Questions for a Nanobody Facing a Cupin Barrel

How does a small antibody domain hold a surface that is greasy in one place and acidic in the next? The target is a Cupin 2 barrel domain-containing protein from Fimbriimonas ginsengisoli, and the binder is a nanobody. Every structure and every effect on binding described here comes from a prediction model, not from a laboratory test.

Target sequence: MTLLVWRPSEGIAEHVNEEMDVLVVGFAGEGLISIDDENHSVNAGQAILIPKGSKRSILALDGGFSHLNVHQRRKRLMPGLGTDSWKNRVLP

Starting nanobody: QVQLQESGGGLVQPGGSLRLSCAASGDFFRILQSGWYRQAPGHQRELVAVKLSESNSYYTESVKGRFTISRDNARKMVYLQMNSLKPEDTAVYYCNALVQLDPDDPDDQAYYWGQGTQVTVSS

This is the structural model for those sequences.
Amino acid sequence: MTLLVWRPSEGIAEHVNEEMDVLVVGFAGEGLISIDDENHSVNAGQAILIPKGSKRSILALDGGFSHLNVHQRRKRLMPGLGTDSWKNRVLP
Amino acid sequence: QVQLQESGGGLVQPGGSLRLSCAASGDFFRILQSGWYRQAPGHQRELVAVKLSESNSYYTESVKGRFTISRDNARKMVYLQMNSLKPEDTAVYYCNALVQLDPDDPDDQAYYWGQGTQVTVSS
């Protein structure tokens, strides 16, 4: 797990991670997370799964953004979460 | 080593248009991400628009459909076209950019901010 804290207007530019899925868990502020050109807002208490191989970026919005990154084995992290792809899903 | 300079601000009537420009100068390879922020007196700076990649832009809700961010990488310019301006758009507008400094090192990146340009929309 990696803890990341961003000041407003800062973050990670668009890139690809070919190796692992990443679960992004917000715990303070609000982040704009782009996955394959789809923009998602992630607030404190929300999470989104970023599938390996996707184009992604993270930008902290006006209050900053603090989050954890968890590299996940799919069957262990999200058992029973929906029958569709759980990529690009913001969890309440 | 990199400087951003905004221009194109001014006084305009409600319903009018302005085009803000942001010139990036100095020793850098390319712009990776660029944005426009604004700050009115007594308020926190807020995001207006950001070019997240060549194919992806994000706008704050209050400007969607009225403002357009664009970028000219060859000229190292970032633009904000502002149409249908309203008094609540009155603010100092700042550009920022995340740039890649060295073409051979994609992790050599830094954020830069401009000094701001005033936009006043008054009846």

Look first at the target's side. L32 and L59 offer oily contact, as do I12 and A13. Close by sit polar S9, S34 and N39, and the acids E10, E14, D37 and D62. A binder must bury grease against grease, satisfy the polar groups, and avoid crowding the acids with more negative charge.

The starting nanobody leans mostly on two loops. In CDR2, V50 packs on target L59, L52 and Y58 on target L32, while S53, S55 and N56 hydrogen-bond to polar and acidic target residues. In CDR3, Y111 packs on target E10 and bonds to the backbone of G11. This is the first template; a mutant replaces it only if predicted to bind better.

1. Take two CDR2 swaps together, L52F and S55N. In the template, L52 packs on target L32, and S55 hydrogen-bonds to target D37. Will the pair let the binder engage the target more strongly? No, less strongly, by the prediction, so the template stays. F52 now reaches both L32 and L59, but N55 only grazes D37. Perhaps the added aromatic contact doesn't repay the weakened polar one, though the two swaps aren't separated.

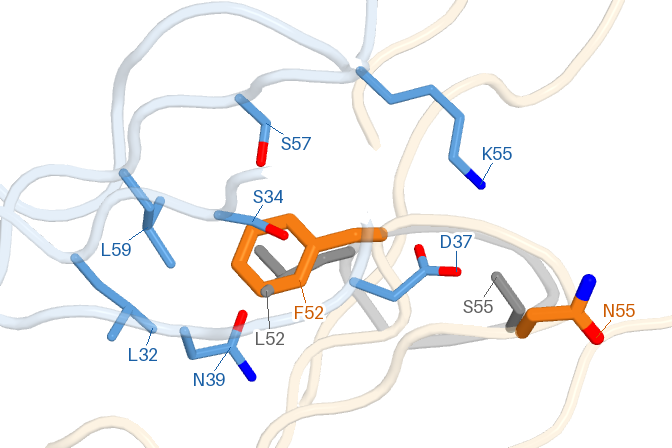
Close-up of L52F and S55N, with old side chains gray, new ones orange, and target residues L32, S34, D37, N39, K55, S57 and L59 blue. Throughout, dashed lines are the polar contacts of just the one model drawn; the text follows the consensus of the predictions, so the two can differ.

2. Now S53N in CDR2 joins L98H in CDR3. S53 hydrogen-bonds to target E14, and L98 lightly touches target A13. Assuming this mutant were built, would it beat the template at binding? Most likely, yes, and the predicted gain is large; it becomes the template. N53 bonds to both E14 and D37 and packs on E14, while H98 makes slight contact with G11. The extra polar reach of asparagine may help, but the histidine could matter just as much.

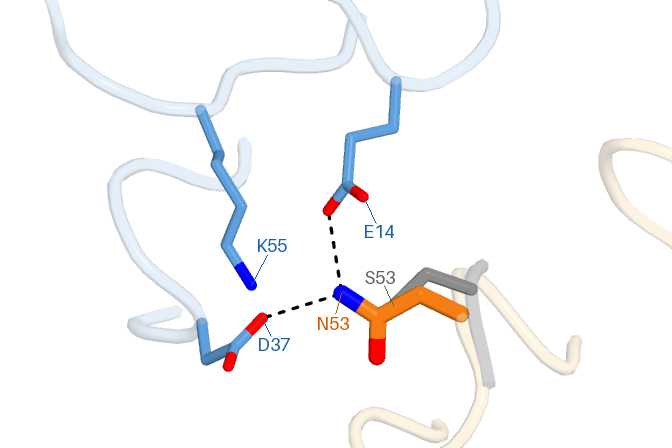
Close-up of S53N, with target residues E14, D37 and K55.

3. Consider L32K, alone, in CDR1. L32 of the binder packs on target A13. We need a binder at least as good as the template; does this mutant clear that bar? Yes, and it is predicted to surpass it plainly, so K32 is carried forward. Yet K32 packs on the same A13, so the listed contact doesn't explain the gain. One inference is that a positive charge suits a surface this rich in acids.

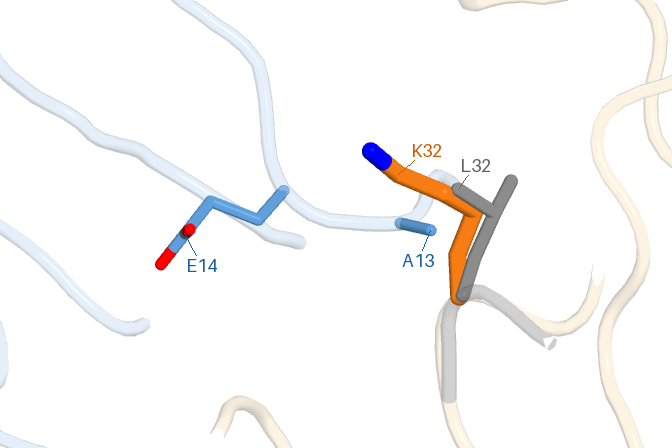
Close-up of L32K, with target residues A13 and E14.

4. Turn to CDR3, with H98Y and P106L together. In the current template H98 hydrogen-bonds to the backbone of target S9, and P106 brushes target I12. Is the mutant a stronger or weaker binder? Weaker, by a wide predicted margin, and the template stands. The model finds no pose it can trust, so there are no new contacts to read. Tyrosine is bulkier than histidine and may not fit the same space, but leucine at 106 could equally be at fault.

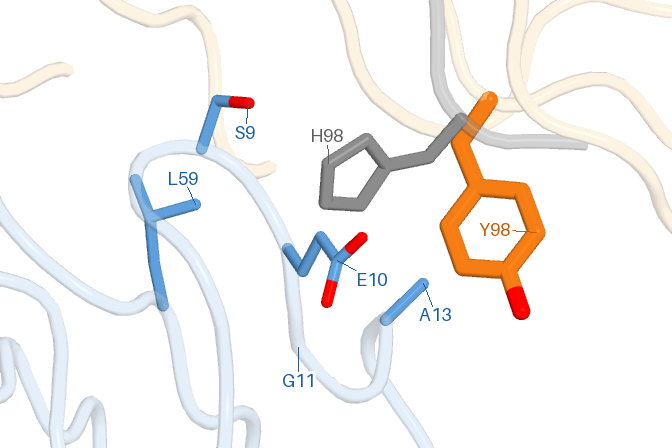
Close-up of H98Y laid onto the earlier design's pose, with target residues S9, E10, G11, A13 and L59.

5. What if that CDR3 proline alone becomes an acid, P106D? P106 has only a light touch on target I12. Would this mutant be preferred over the template for engaging the target? No, the template is predicted to bind better, and it is kept. D106 lies lightly against target E14 and H15 instead. A negative charge beside E14 is probably unwelcome.

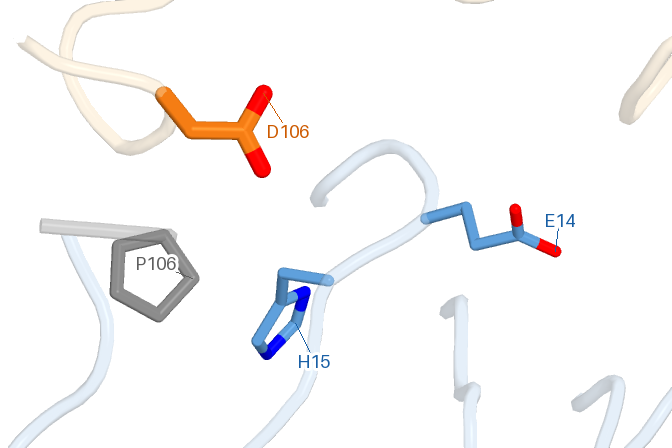
Close-up of P106D, the old binder laid onto the new pose, with target residues E14 and H15.

6. Try the opposite charge at that site, P106R, along with Y111E, also in CDR3. P106 still just skims target I12; Y111 packs on target E10 and hydrogen-bonds to the backbone of G11. Does the pair improve binding, or is it a liability? It's a predicted liability, and the template is unchanged. R106 finds no lasting partner. E111 gains a hydrogen bond to S9 but sits close to E10, acid against acid, which likely costs something.

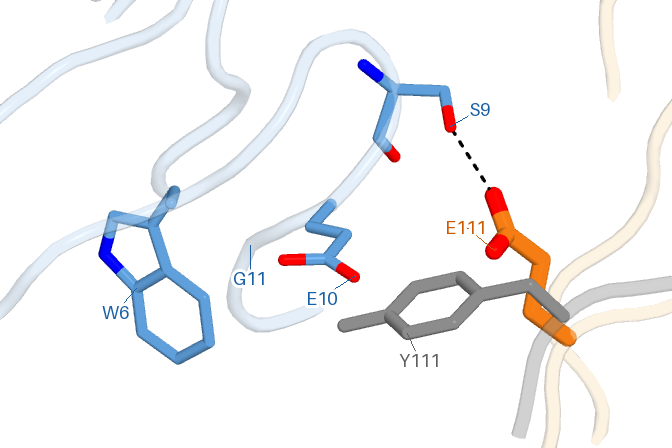
Close-up of Y111E, with target residues W6, S9, E10 and G11.

7. Back in CDR2, pair N53R with Y58M. N53 hydrogen-bonds to target E14 and D37 and packs on E14, while Y58 packs on target L32. Will these swaps let the binder engage the target more strongly? No, far less strongly, the model predicts, so neither is kept. It offers no dependable placement for the mutant. Arginine's charge might seem suited to two acids, but it is much larger than asparagine, and the ring at 58 is lost too; the result can't be pinned on either.

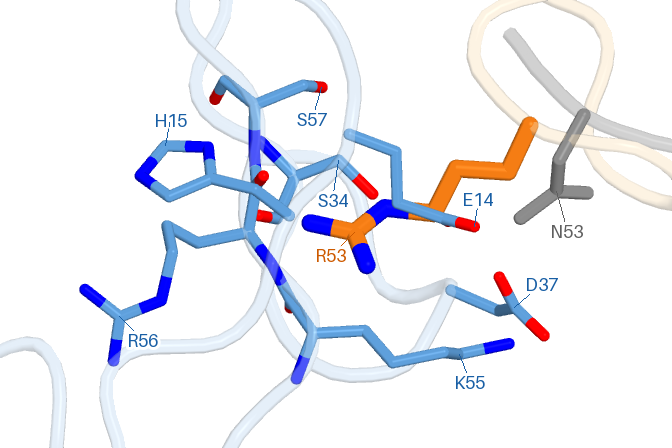
Close-up of N53R laid onto the earlier design's pose, with target residues E14, H15, S34, D37, K55, R56 and S57.

8. Next, both tyrosines shrink at once: Y58T in CDR2 and Y111A in CDR3. Y58 packs on target L32; Y111 packs on target E10 and bonds to the backbone of G11. If the mutant were made, would it beat the template? Probably not; it is predicted to fall far short, and the template holds. The modelled complex loses its reliable pose. Two aromatic side chains vanish together, and that lost surface is a plausible cause, with no way to say which matters more.

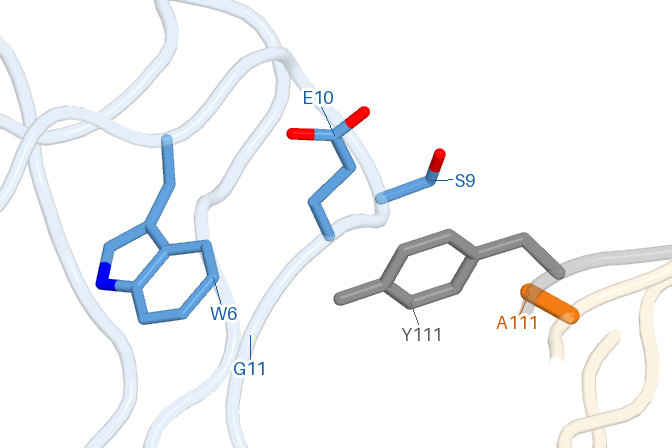
Close-up of Y111A laid onto the earlier design's pose, with target residues W6, S9, E10 and G11.

9. How much can one small side chain matter? V50A trims a CDR2 valine that packs on target L59. Does the mutant at least match the template? No, it falls far short in the prediction, and V50 remains. With this single swap, the model can't place the binder with confidence. Alanine is still nonpolar but smaller, so it probably fills too little of the space against L59.

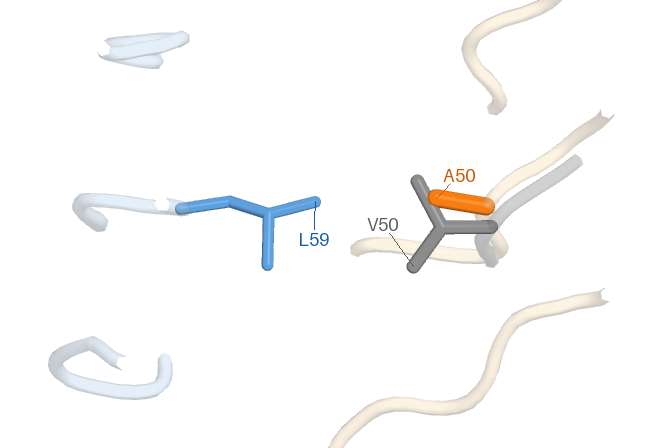
Close-up of V50A, with target residue L59.

10. Can an aromatic ring replace the CDR1 lysine? K32Y comes with P106G in CDR3. K32 packs on target A13, and P106 has its faint contact with target I12. Stronger or weaker than the template? Much weaker, as predicted, so both swaps are dropped. Y32 still packs on A13, G106 holds nothing steadily, and L52 now packs on target L32. Since the A13 contact survives, the missing positive charge may be part of the loss, but the glycine clouds the reading.

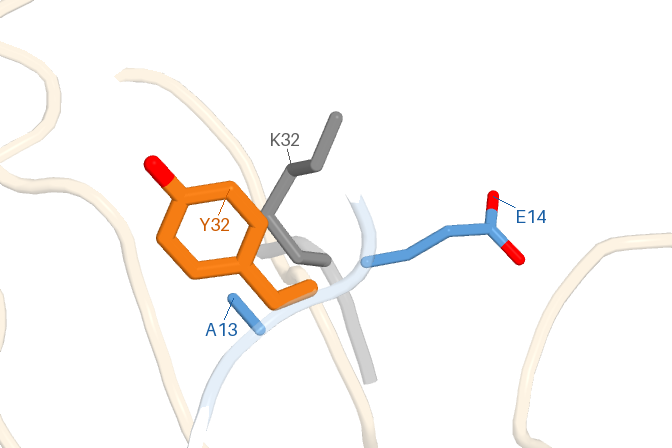
Close-up of K32Y, with target residues A13 and E14.

11. Suppose one tyrosine is stripped and the other enlarged: Y58G in CDR2, Y111W in CDR3. Y58 packs on target L32, and Y111 on target E10, with its bond to the backbone of G11. Would this mutant be preferred? No, the template is predicted to bind far better, and it stays. No trustworthy pose emerges. Glycine has no side chain to cover L32, a likely part of the trouble, though tryptophan isn't tested alone.

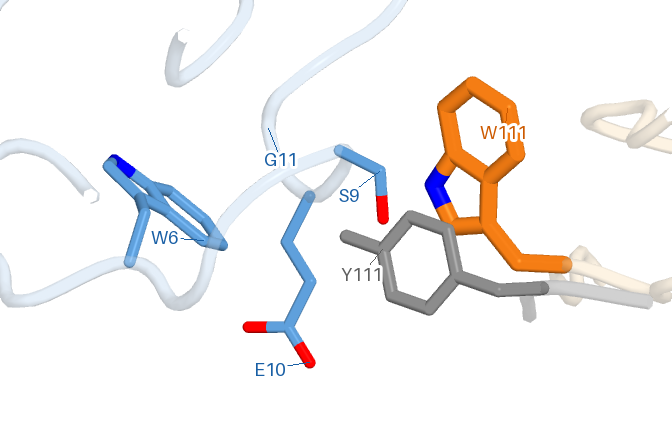
Close-up of Y111W laid onto the earlier design's pose, with target residues W6, S9, E10 and G11.

12. Now V50E and L52V, both in CDR2. V50 packs on target L59; L52 lies lightly against target E14, L32, S34, N39 and S57. An improvement, or a liability? A severe liability in the prediction, and the template is retained. The model again fails to settle the complex. A charged glutamate is a poor match for oily L59, which fits the earlier failure of alanine there, but the shorter valine may contribute.

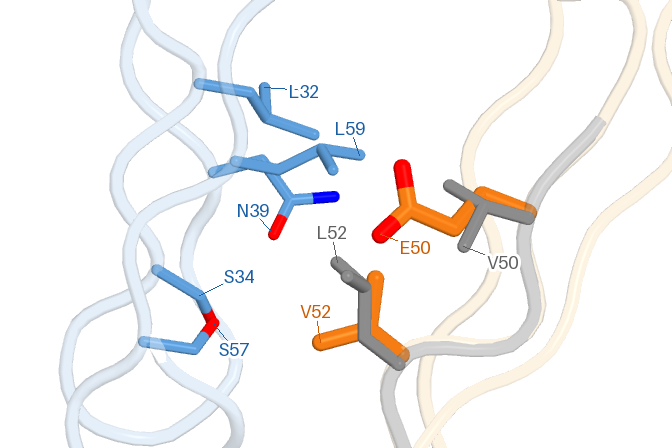
Close-up of V50E and L52V laid onto the earlier design's pose, with target residues L32, S34, N39, S57 and L59.

13. Consider N56R in CDR2 with Q109L in CDR3. N56 hydrogen-bonds to target S34 and N39 and packs on D37, while Q109 packs on target I12. Will the mutant hold the target more strongly? No, much less strongly, by the model's estimate, so the template goes on as before. Its pose is too uncertain to interpret. Arginine is far bulkier than asparagine and may not fit among those partners; leucine's share is unknown.

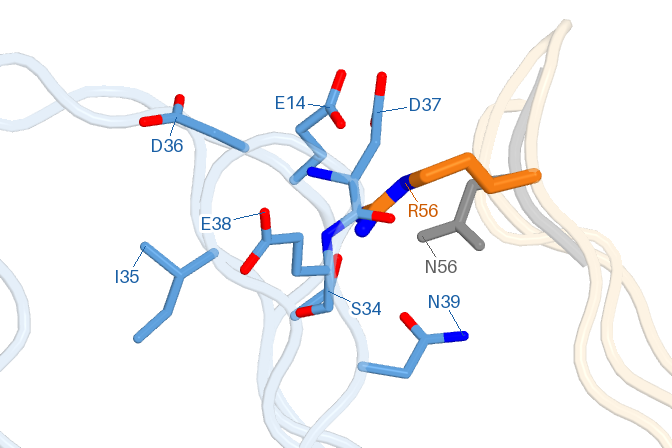
Close-up of N56R laid onto the earlier design's pose, with target residues E14, S34, I35, D36, D37, E38 and N39.

14. Would a gentler change at that CDR2 position be tolerated? N56Q keeps the amide and lengthens the side chain slightly. The asparagine has the same bonds to target S34 and N39, and the same packing on D37. Would the mutant, if built, outdo the template? Probably not; it is predicted to fall far behind, and N56 stays. Once more no firm pose appears. With only one swap, the inference is cleaner: length seems to matter here, not just polarity.

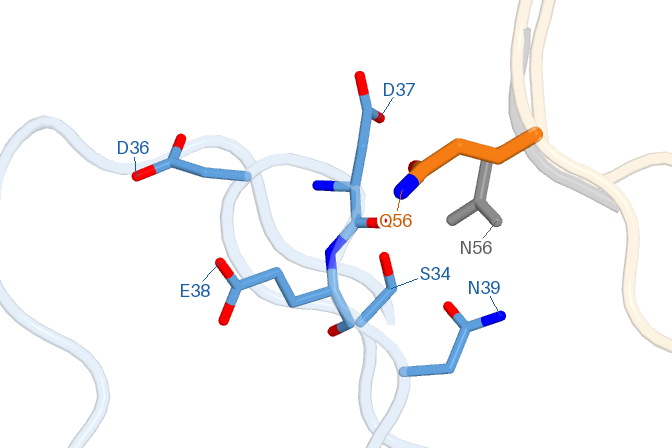
Close-up of N56Q laid onto the earlier design's pose, with target residues S34, D36, D37, E38 and N39.

15. Return to position 53 with N53S, which restores the original CDR2 serine, and add D108A in CDR3. N53 hydrogen-bonds to target E14 and D37 and packs on E14; D108 has no steady contact with the target. Is this mutant at least the template's equal? Yes, and it is plainly better in the prediction, so it becomes the template. S53 merely grazes E14 and D37, and A108 touches nothing steadily. The contacts don't explain the gain; removing a negative charge near an acidic target may help.

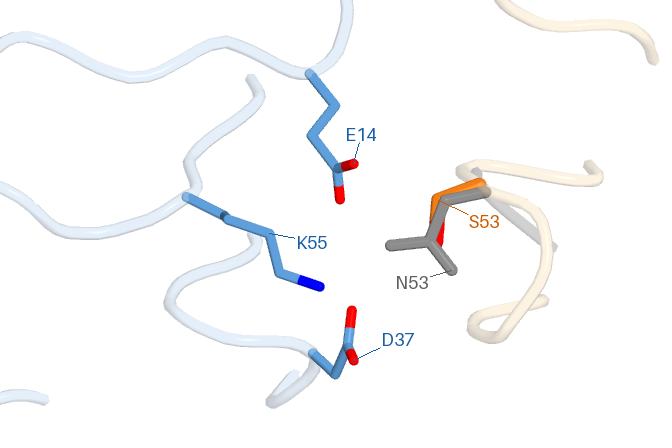
Close-up of N53S, with target residues E14, D37 and K55.

16. Could a larger, greasier CDR2 side chain do more? S53M is paired with H98N in CDR3. S53 lightly meets target E14 and D37; H98 now packs on target I12 and A13. Stronger or weaker? Far weaker, the model predicts, and the template survives. M53 packs on E14, S34, D37, K55 and R56, but N98 only skims G11 and A13. The whole pose shifts, and binder residues Q100 and P103 lose their holds on target A13 and H15. More contact at one position evidently needn't mean better predicted binding.

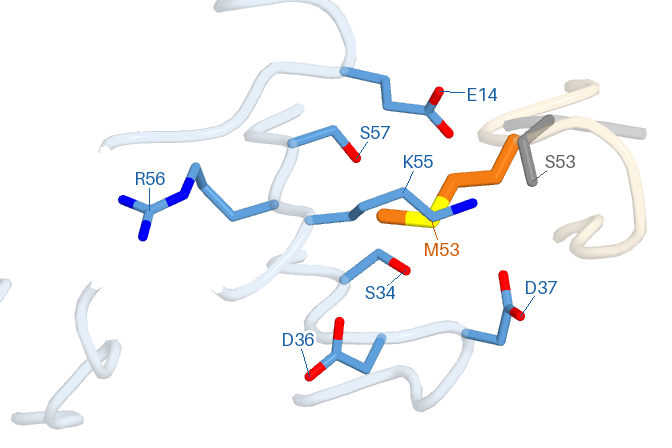
Close-up of S53M, with target residues E14, S34, D36, D37, K55, R56 and S57.

17. Finally, two small polar swaps in CDR2, S53T and N56S. S53 grazes target E14 and D37, while N56 hydrogen-bonds to target S34 and N39 and packs on D37. Would this mutant be chosen over the template? No, the template is predicted to bind far better, and it is kept. T53 packs on E14 and bonds to D37, and L52 packs on target L32, yet S56 keeps only the D37 packing. Losing the bonds to S34 and N39 is the likeliest cost, in line with the N56Q result.

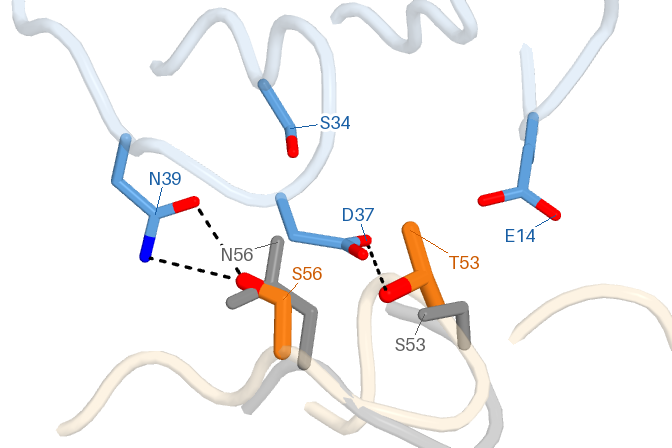
Close-up of N56S and S53T, with target residues E14, S34, D37 and N39.

The best design is therefore the template from the N53S and D108A mutant. It differs from the starting nanobody by L32K, L98H and D108A, and is predicted to bind far better.

Final nanobody: QVQLQESGGGLVQPGGSLRLSCAASGDFFRIKQSGWYRQAPGHQRELVAVKLSESNSYYTESVKGRFTISRDNARKMVYLQMNSLKPEDTAVYYCNAHVQLDPDDPDAQAYYWGQGTQVTVSS

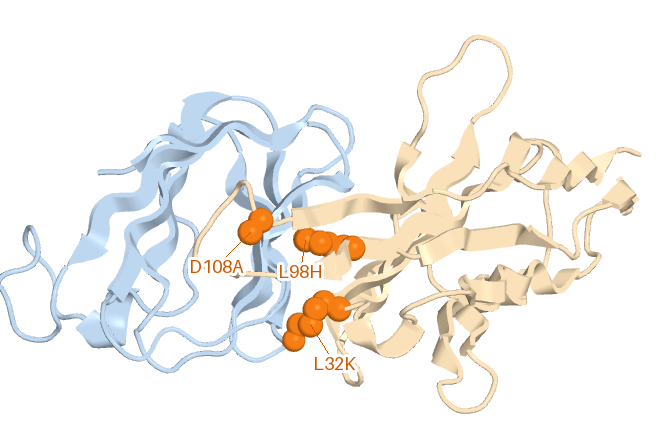
The whole final complex, target pale blue and binder pale orange, with the side chains that differ from the start as orange spheres.

So what does this target want from a binder? The predictions favor a compact nonpolar side chain at 50 against target L59: alanine alone fails, and glutamate fails in company. At 56 they favor asparagine, whose bonds to target S34 and N39 are not matched by glutamine, arginine or serine. Tyrosine looks best at 58 and 111, over target L32 and E10, although every replacement there arrives with a second swap.

Around the acids, charge deserves care. Lysine at 32 is favored over leucine, aspartate at 106 is disfavored, and glutamate at 111 sits badly near target E10. Positive charge is no cure-all, since arginine at 53, 56 and 106 appears only in losing pairs. Alanine at 108 arrives in a winning pair, so its own value remains unproven.

Histidine at 98 has a similar caveat: it enters with a partner, and tyrosine and asparagine fail there with partners too. At 53, serine and asparagine both appear in winning designs, while arginine, methionine and threonine do not. The predictions favor keeping that side chain small and polar, proline at 106, and leucine at 52. Above all, they advise against trading a well-fitted contact for a bigger side chain or a longer list of neighbors.